The surface this binder covers is made mostly of loops, with exposed tyrosines and histidines on one side and, on the other, a few strand residues and the tail of the chain. It belongs to a Rieske domain-containing protein from Hyphomicrobiales, and the binder is a helical minibinder of 85 residues.

Target: MTELAYHRVASAADLDDGDVREAQVGSTLLAIYRLGEDFYATAGICTHAYARMAEGYVEGEIIECPYHGGAFEIRTGKAVAAPCTHDLKTFPVRVDGDDVLVGLPVGLPA

Starting binder: SSVLAEKFIAAARRSAEDYARKEAEKGGPMDYDENKEARRELVDIAFEMSAADYDEVLEALNRSKDPFFKMVVLGSFQQVQEELQ

Predicted complex (target, then binder):
């Protein structure tokens, strides 16, 4: 049922291992991560507060929220540190040449 | 124009003013628990909005230079998406 449309959100060459970047596609704010040669995407706002995940800190495979010490697994979005108890939504990522593409659901809200 | 889009924008501006005030007082982003009623109001309005309402709100989001308003709108839409799952 969930149909995806892929959107270019970053240049692969612009991100180093352990980097996180913010991207916005329409009404959707995203955090884009590079871990080694792999790329990941989560929702861009912490599930506990109005805090931008891309301003947080990547340590290993964990993204720390810039506020309250909350943290999530980058690969799965699972909340792993209080006060965050709700998981971040994750989105599939594809790399085509230098283009990092994120799959977003087609439909409302976009 | 839409009554729902205008209602959402007005509610988001009020919530953004409260967010800005609380951030100035405590020096960090507002927790969702601190503005639970305002967040619920926004999410409930958003669930009723049409594609045209959504487009109108997105225009307001893109024109705004208020970072608090932008975060309130984007955060509300993120929560809508979370609740649809």
């Amino acid at each position: 049922m969930t149909e995806l449309a892929y959107h270019r959100v970053a240049s692969a060459a612009d991100l180093d291992d352990g980097d996180v970047r913010e991207a916005q596609v329409g009404s959707t704010l995203l955090a884009i991560y590079r871990l080694g040669e792999d790329f990941y995407a989560t929702a861009g706002i912490c599930t506990h507060a109005y805090a931008r995940m891309a301003e947080g800190y990547v340590e290993g495979e964990i993204i720390e929220c810039p506020y309250h010490g909350g943290a999530f697994e980058i690969r799965t979005g699972k909340a792993v540190a209080a006060p965050c108890t709700h998981d971040l939504k994750t989105f599939p990522v594809r790399v085509d040449g230098d283009d990092v593409l994120v799959g977003l659901p087609v439909g409302l809200p976009a | 124009s839409s009554v729902l889009a205008e209602k959402f924008i007005a509610a988001a501006r009020r919530s953004a003013e409260d967010y800005a005030r609380k951030e100035a007082e405590k020096g960090g982003p507002m927790d969702y628990d601190e503005n639970k009623e305002a967040r619920r109001e926004l999410v409930d309005i958003a669930f009723e909005m049409s594609a045209a309402d959504y487009d109108e709100v997105l225009e307001a989001l893109n024109r705004s230079k208020d970072p608090f308003f932008k975060m309130v709108v984007l955060g509300s839409f993120q929560q809508v998406q979370e609740e649809l799952q």

Every structure and binding effect here is computed, so treat each as a plausible guess and not a measurement. Each mutant is built on and compared with the best design so far, called the template. Residues belong to the binder unless marked as the target's.

## Mutant 1: R39L

Problem: R39, in helix 2, rests against target Y50. Is R39L predicted to strengthen or weaken binding?

Solution: It is predicted to weaken it sharply. The binder no longer finds a convincing position, perhaps because leucine lacks arginine's reach and charge.

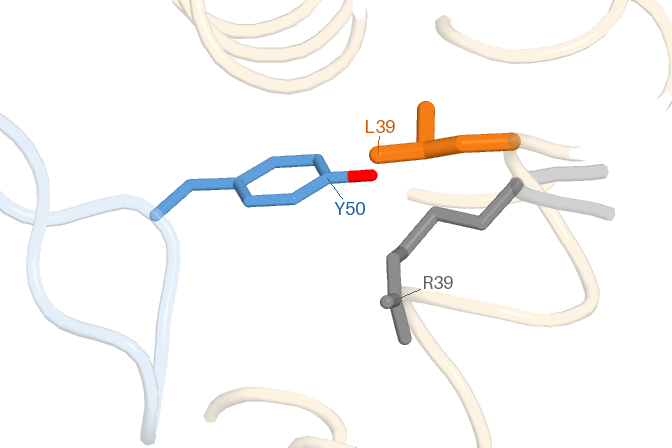
R39L beside target Y50, with the old side chain gray, the new one orange and target residues blue. Here and below, any dashes link polar atoms that lie close in one sampled model; the text follows the consensus of the predictions, so the two can differ.

## Mutant 2: Q78H and E82R

Problem: In helix 4, Q78 touches target A43 and I45 and hydrogen-bonds to the latter's backbone, while E82 grazes target T47. Is predicted binding gained or reduced with Q78H and E82R?

Solution: Greatly reduced, with no reliable placement. Histidine may miss glutamine's backbone bond, although either mutation could be responsible.

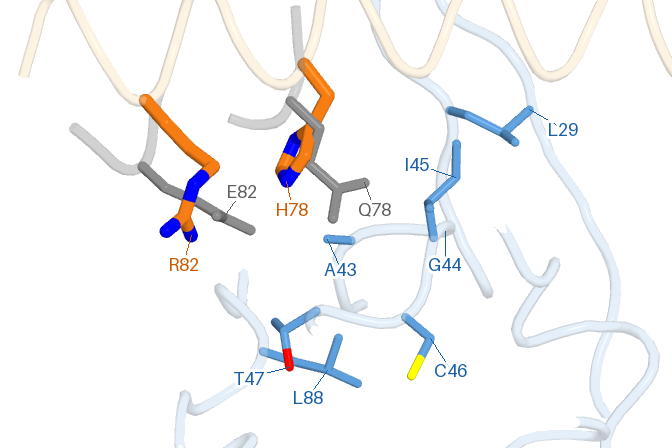
Q78H and E82R near target A43, I45 and T47.

## Mutant 3: R63K and S76T

Problem: Neither R63 in helix 3 nor S76 in helix 4 consistently touches the target. How do R63K and S76T alter modelled recognition?

Solution: It is about the same, so the template stays. Both replacements are conservative, and neither makes a lasting contact.

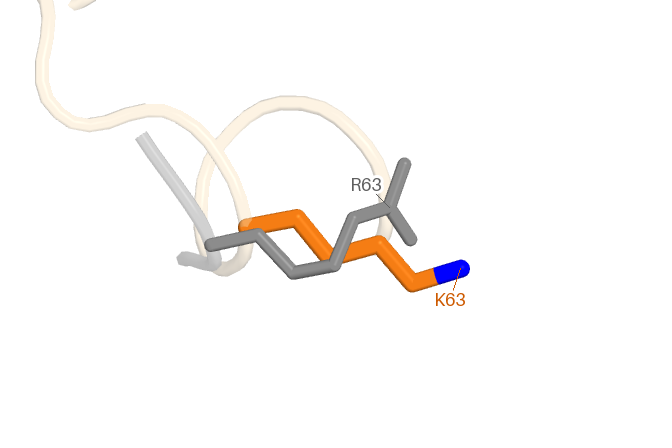
R63K, with no target residue close enough to draw.

## Mutant 4: R39Y

Problem: Back in helix 2, R39 leans on target Y50. Is predicted binding lower or higher after R39Y?

Solution: Much lower, and the placement becomes uncertain. An aromatic ring does not substitute any more than leucine does, suggesting that arginine's charge or flexibility matters.

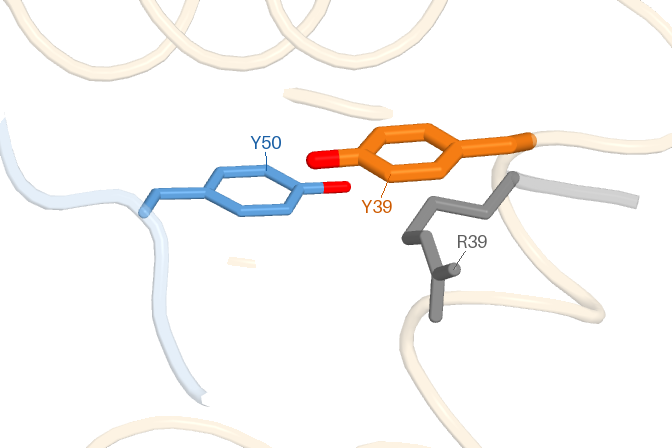
R39Y next to target Y50.

## Mutant 5: F68H and Q81R

Problem: In helix 4, F68 has no regular target partner, and Q81 hydrogen-bonds to target T28. Do F68H and Q81R reduce the binder's predicted hold?

Solution: No, the modelled hold becomes firmer, and this is the new template. Binder H68 makes no steady contact, but R81 keeps the hydrogen bond, lies against target T28 and P109, and bonds to the backbone of target S27 and A110. Arginine's length and multiple hydrogen-bond donors probably help, though this pair alone cannot assign credit.

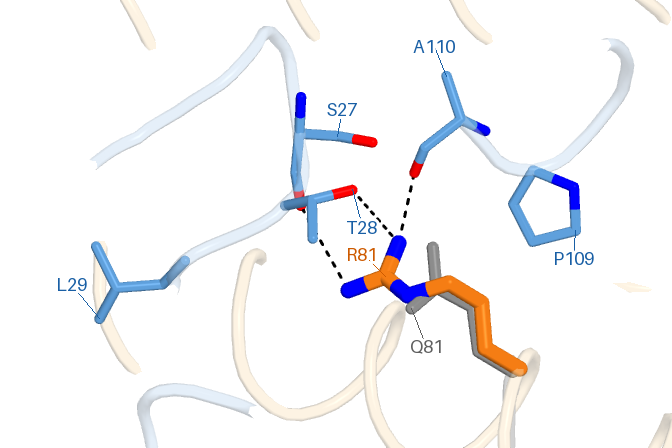
Q81R among target S27, T28, P109 and A110.

## Mutant 6: Q78S

Problem: Q78 reaches from helix 4 to target A43 and I45. Should we expect Q78S to strengthen or weaken binding?

Solution: Predicted binding weakens greatly, and no dependable complex emerges. Serine is probably too short for the backbone bond. Together with the histidine mutant, this suggests that both glutamine's length and its amide count.

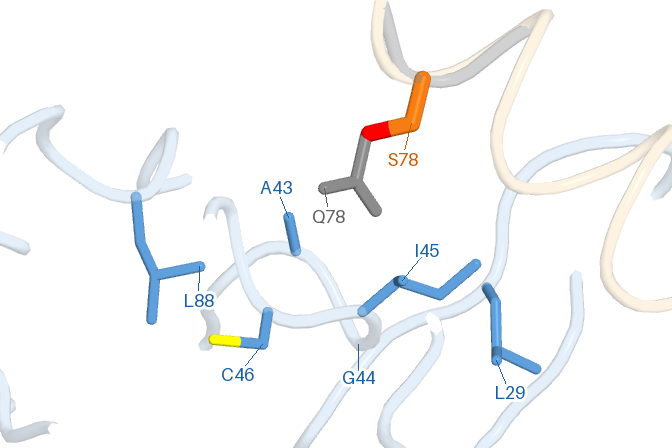
Q78S facing target A43, G44 and I45.

## Mutant 7: G28K and L58N

Problem: Loop residue G28 has no steady target contact, while L58 in helix 3 touches target S27. Is computed binding gained or reduced with G28K and L58N?

Solution: Gained, and both join the template. K28 lies against target H68, and neighbouring P29 gains a backbone hydrogen bond to that histidine. N58 only brushes target S27, and V80 and R81 lose touch with target P109. A better seated loop may outweigh those losses, but the mutations are not tested separately.

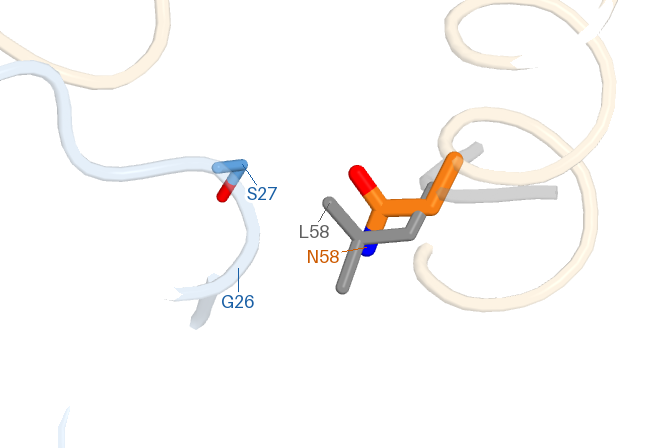
L58N beside target G26 and S27.

## Mutant 8: Y32Q and V72L

Problem: Loop residue Y32 lies along target T47 to Y50, hydrogen-bonding to the backbone of target C46, H48 and A49. V72, in helix 4, touches target Y50. How do Y32Q and V72L alter predicted recognition?

Solution: It worsens severely, leaving no trustworthy placement. Glutamine cannot supply tyrosine's broad ring, and the larger leucine might crowd target Y50.

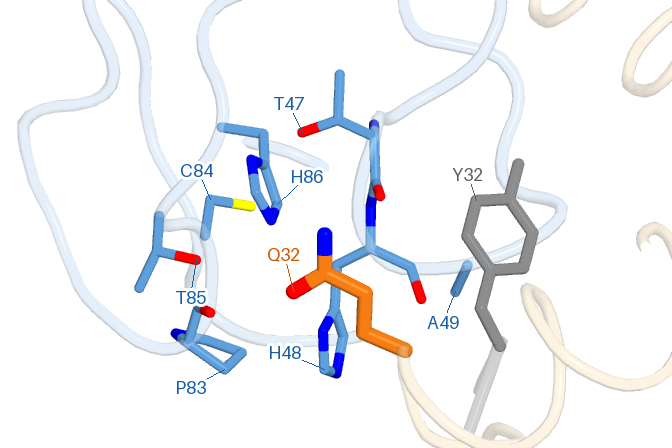
Y32Q laid onto the template's pose, near target T47, H48 and A49.

## Mutant 9: Y32D and Y54M

Problem: Y32 lines the target loop around H48, and Y54 in helix 3 meets the target tail at P109 and A110. Is predicted binding lower or higher after Y32D and Y54M?

Solution: Far lower, again without a settled position. Two rings vanish at once, and aspartate's negative charge may sit poorly beside backbone carbonyls.

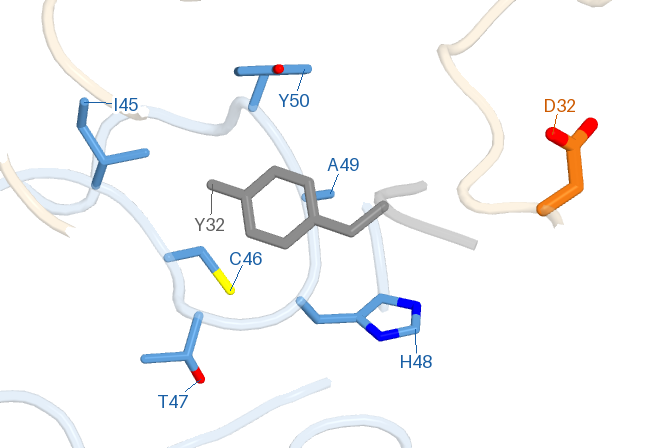
Y32D laid onto the template's pose, along target I45 to Y50.

## Mutant 10: S15L

Problem: S15, in helix 1, makes no consistent target contact. Does S15L loosen the modelled hold?

Solution: No, the predicted hold is firmer, and S15L enters the template. L15 just grazes target Y50, which hardly explains the gain. Leucine may stabilise the helix or fill out the nonpolar surroundings of that ring.

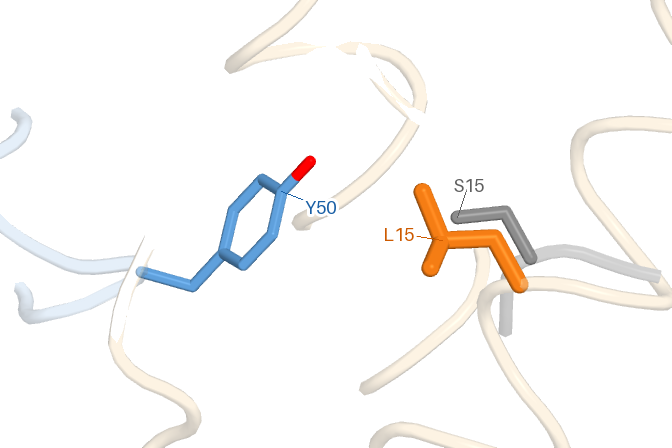
S15L near target Y50.

## Mutant 11: M30P

Problem: Loop residue M30 touches target Y50, and their backbones share a hydrogen bond. Is M30P predicted to strengthen or weaken binding?

Solution: Neither; predicted binding stays about level, and the template keeps M30. P30 loses both interactions and only skims target A49 and H68. Proline has no backbone NH to donate, but may compensate by stiffening the loop.

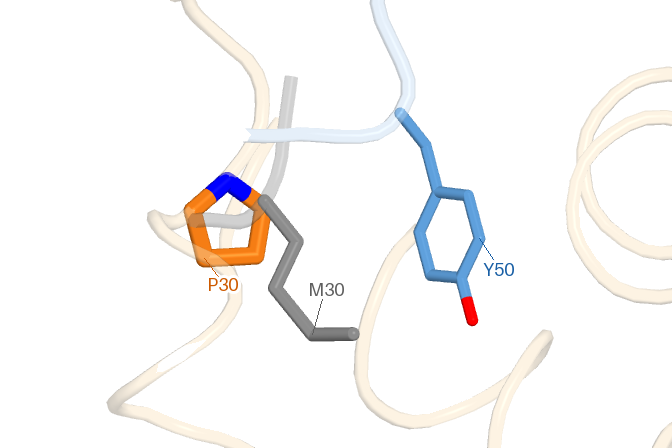
M30P alongside target Y50.

## Mutant 12: Y54F and R81V

Problem: Y54 touches target P109 and A110. R81 now bonds to the backbone of target S27 and rests on target T28 and L108. Is predicted binding gained or reduced with Y54F and R81V?

Solution: Heavily reduced. F54 retains only target P109, and V81 only target L108. Valine's side chain cannot hydrogen-bond, a likely cost, though the missing tyrosine hydroxyl may contribute.

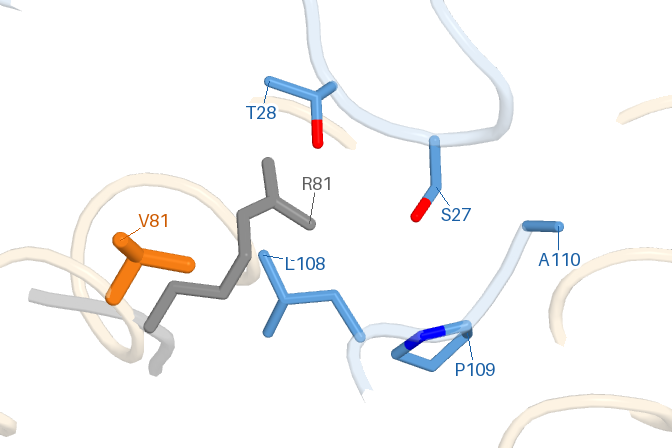
R81V with target S27, T28 and L108.

## Mutant 13: L74F and R81S

Problem: L74, in helix 4, touches target S27, while R81 spans target S27, T28 and L108. How do L74F and R81S alter computed recognition?

Solution: It becomes much worse. F74 spreads across target Q24, S27 and L29, but S81 has no steady partner. The extra packing apparently cannot replace arginine, or the ring may itself be too bulky.

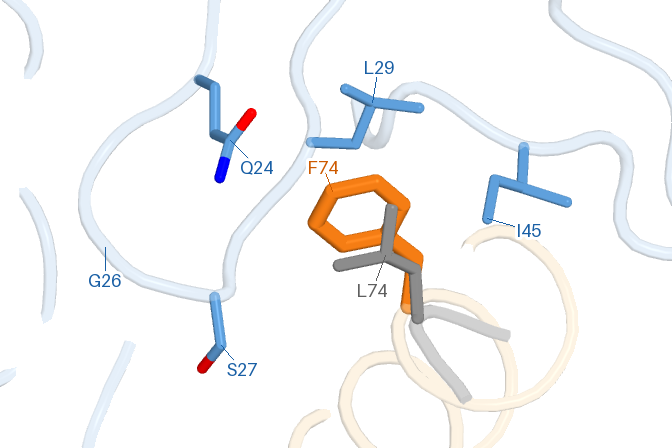
L74F near target Q24, S27 and L29.

## Mutant 14: Y32T and Y54I

Problem: Y32 follows target C46 to Y50, and Y54 sits against the target tail. Is modelled binding lower or higher after Y32T and Y54I?

Solution: Far lower. T32 loses steady contact, I54 keeps only target A110, and K70 comes near the like-charged target R52. Every Y32 replacement fares badly, which implicates that tyrosine, although each comes with a second mutation.

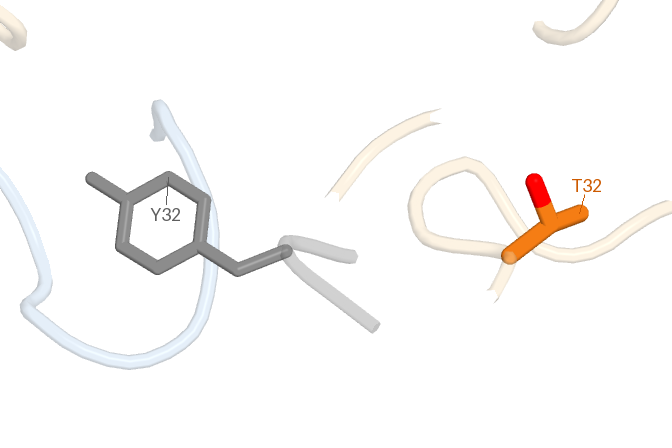
Y32T, with the old binder laid onto the new pose and no target residue close enough to draw.

## Mutant 15: L61K

Problem: L61, in helix 3, lightly brushes target S27. Does L61K reduce the expected hold?

Solution: Yes, the predicted hold is reduced. K61 grazes target Q24, while Y19 and M30 lose their hydrogen bonds to the backbone of target Y50. The local contacts do not explain these distant losses.

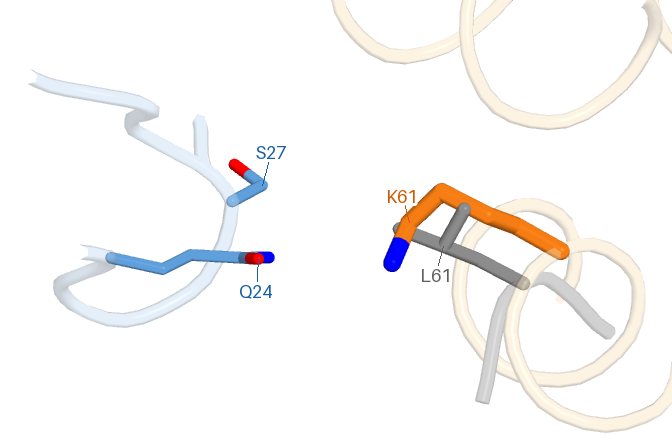
L61K beside target Q24 and S27.

## Mutant 16: R81T and Q85F

Problem: R81 contacts target S27, T28 and L108, and the terminal Q85 hydrogen-bonds to target K89. Are R81T and Q85F predicted to strengthen or weaken binding?

Solution: They are predicted to weaken it. T81 keeps only target L108, while F85 lies on target K89 and P105. That nonpolar contact seemingly fails to repay the hydrogen bonds lost at both positions.

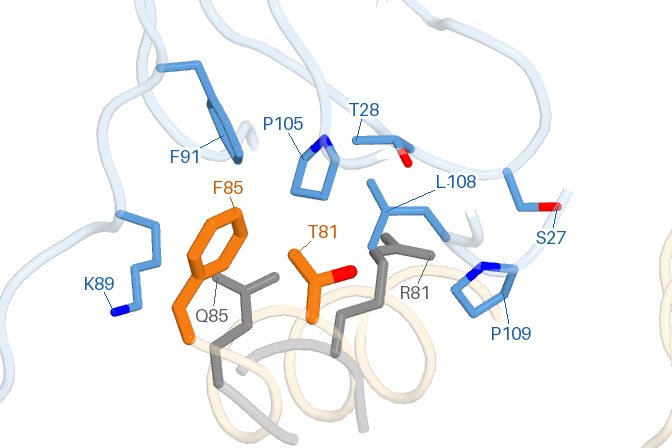
R81T and Q85F with target T28, K89, P105 and L108.

## Mutant 17: R81G

Problem: R81 links target S27 and T28 with L108 in the target tail. Is computed binding gained or reduced with R81G alone?

Solution: Drastically reduced. G81 has no steady contact, and K28 and P29 lose interactions with target H68. Besides removing the side chain, glycine may loosen helix 4.

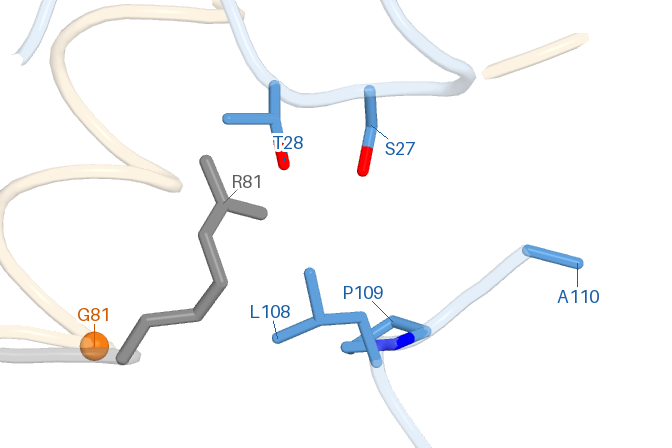
R81G opposite target S27, T28 and L108.

## Mutant 18: V72M and L84M

Problem: Along helix 4, V72 touches target Y50, and L84 touches target L108 and P109. How do V72M and L84M alter predicted recognition?

Solution: It worsens greatly, and the binder shifts. M72 still meets target Y50, but Y19 loses it, and M84 leaves the target tail. As with V72L, extra bulk may crowd the target tyrosine, though neither mutant isolates position 72.

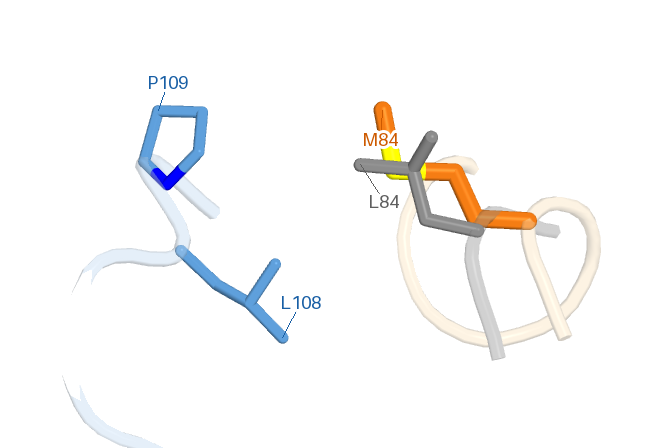
L84M near target L108 and P109.

## Mutant 19: R81Q

Problem: R81 bonds to the backbone of target S27 and touches target T28 and L108. Is predicted binding lower or higher after R81Q restores the starting residue?

Solution: Lower, so arginine stays. Q81 bonds to target T28 and touches target L108, but misses the backbone of target S27. This single reversal supports a role for arginine in the gain of mutant 5.

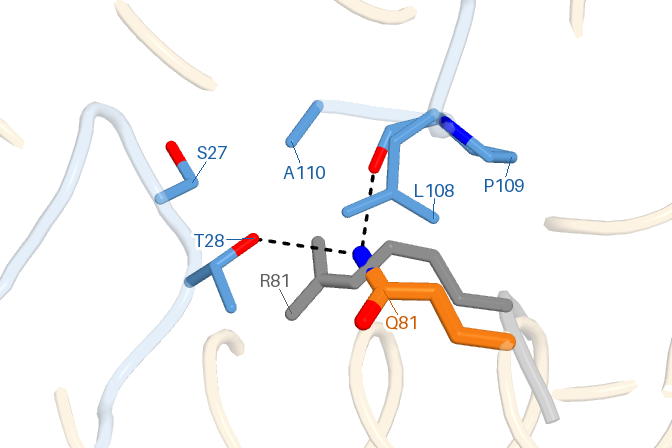
R81Q among target S27, T28 and L108.

## The resulting design

The best design is mutant 10, which carries S15L, G28K, L58N, F68H and Q81R and is predicted to bind far better than the start.

Final binder: SSVLAEKFIAAARRLAEDYARKEAEKGKPMDYDENKEARRELVDIAFEMSAADYDEVNEALNRSKDPHFKMVVLGSFQQVREELQ

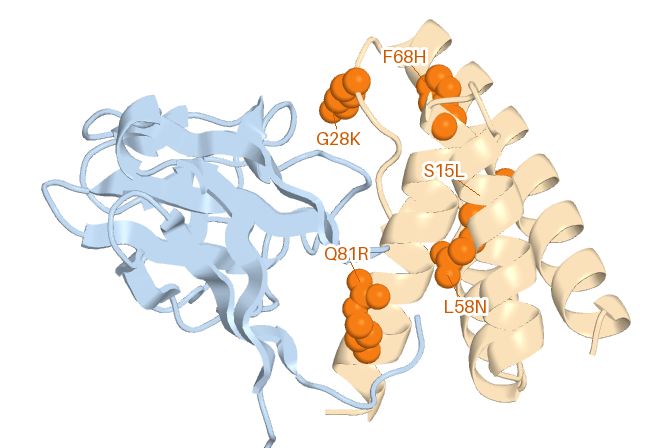
The final complex, with the target pale blue, the binder pale orange and side chains that differ from the start as orange spheres.

## What this target wants

The predictions favor side chains that reach the target's exposed backbone. The clearest cases are glutamine at 78, bonding to target I45, and arginine at 81, bonding to target S27. Tyrosine at 32 appears to serve target C46 to Y50 similarly, though that evidence comes from paired mutations.

Around these anchors, the favored design surrounds target Y50 with Y19, M71 and a compact V72, with leucine nearby at 15. K28 and P29 cover target Y67 and H68, while Y54, F77 and L84 offer large, mostly nonpolar surfaces to the target tail.

The predictions tolerate proline at 30 and conservative changes at 63 and 76. They argue against shortening 78 or 81, placing lysine at 61 and, less certainly, removing the ring at 32 or enlarging 72. They also favor arginine over leucine or tyrosine at 39, even though it is not among the final design's steady contacts.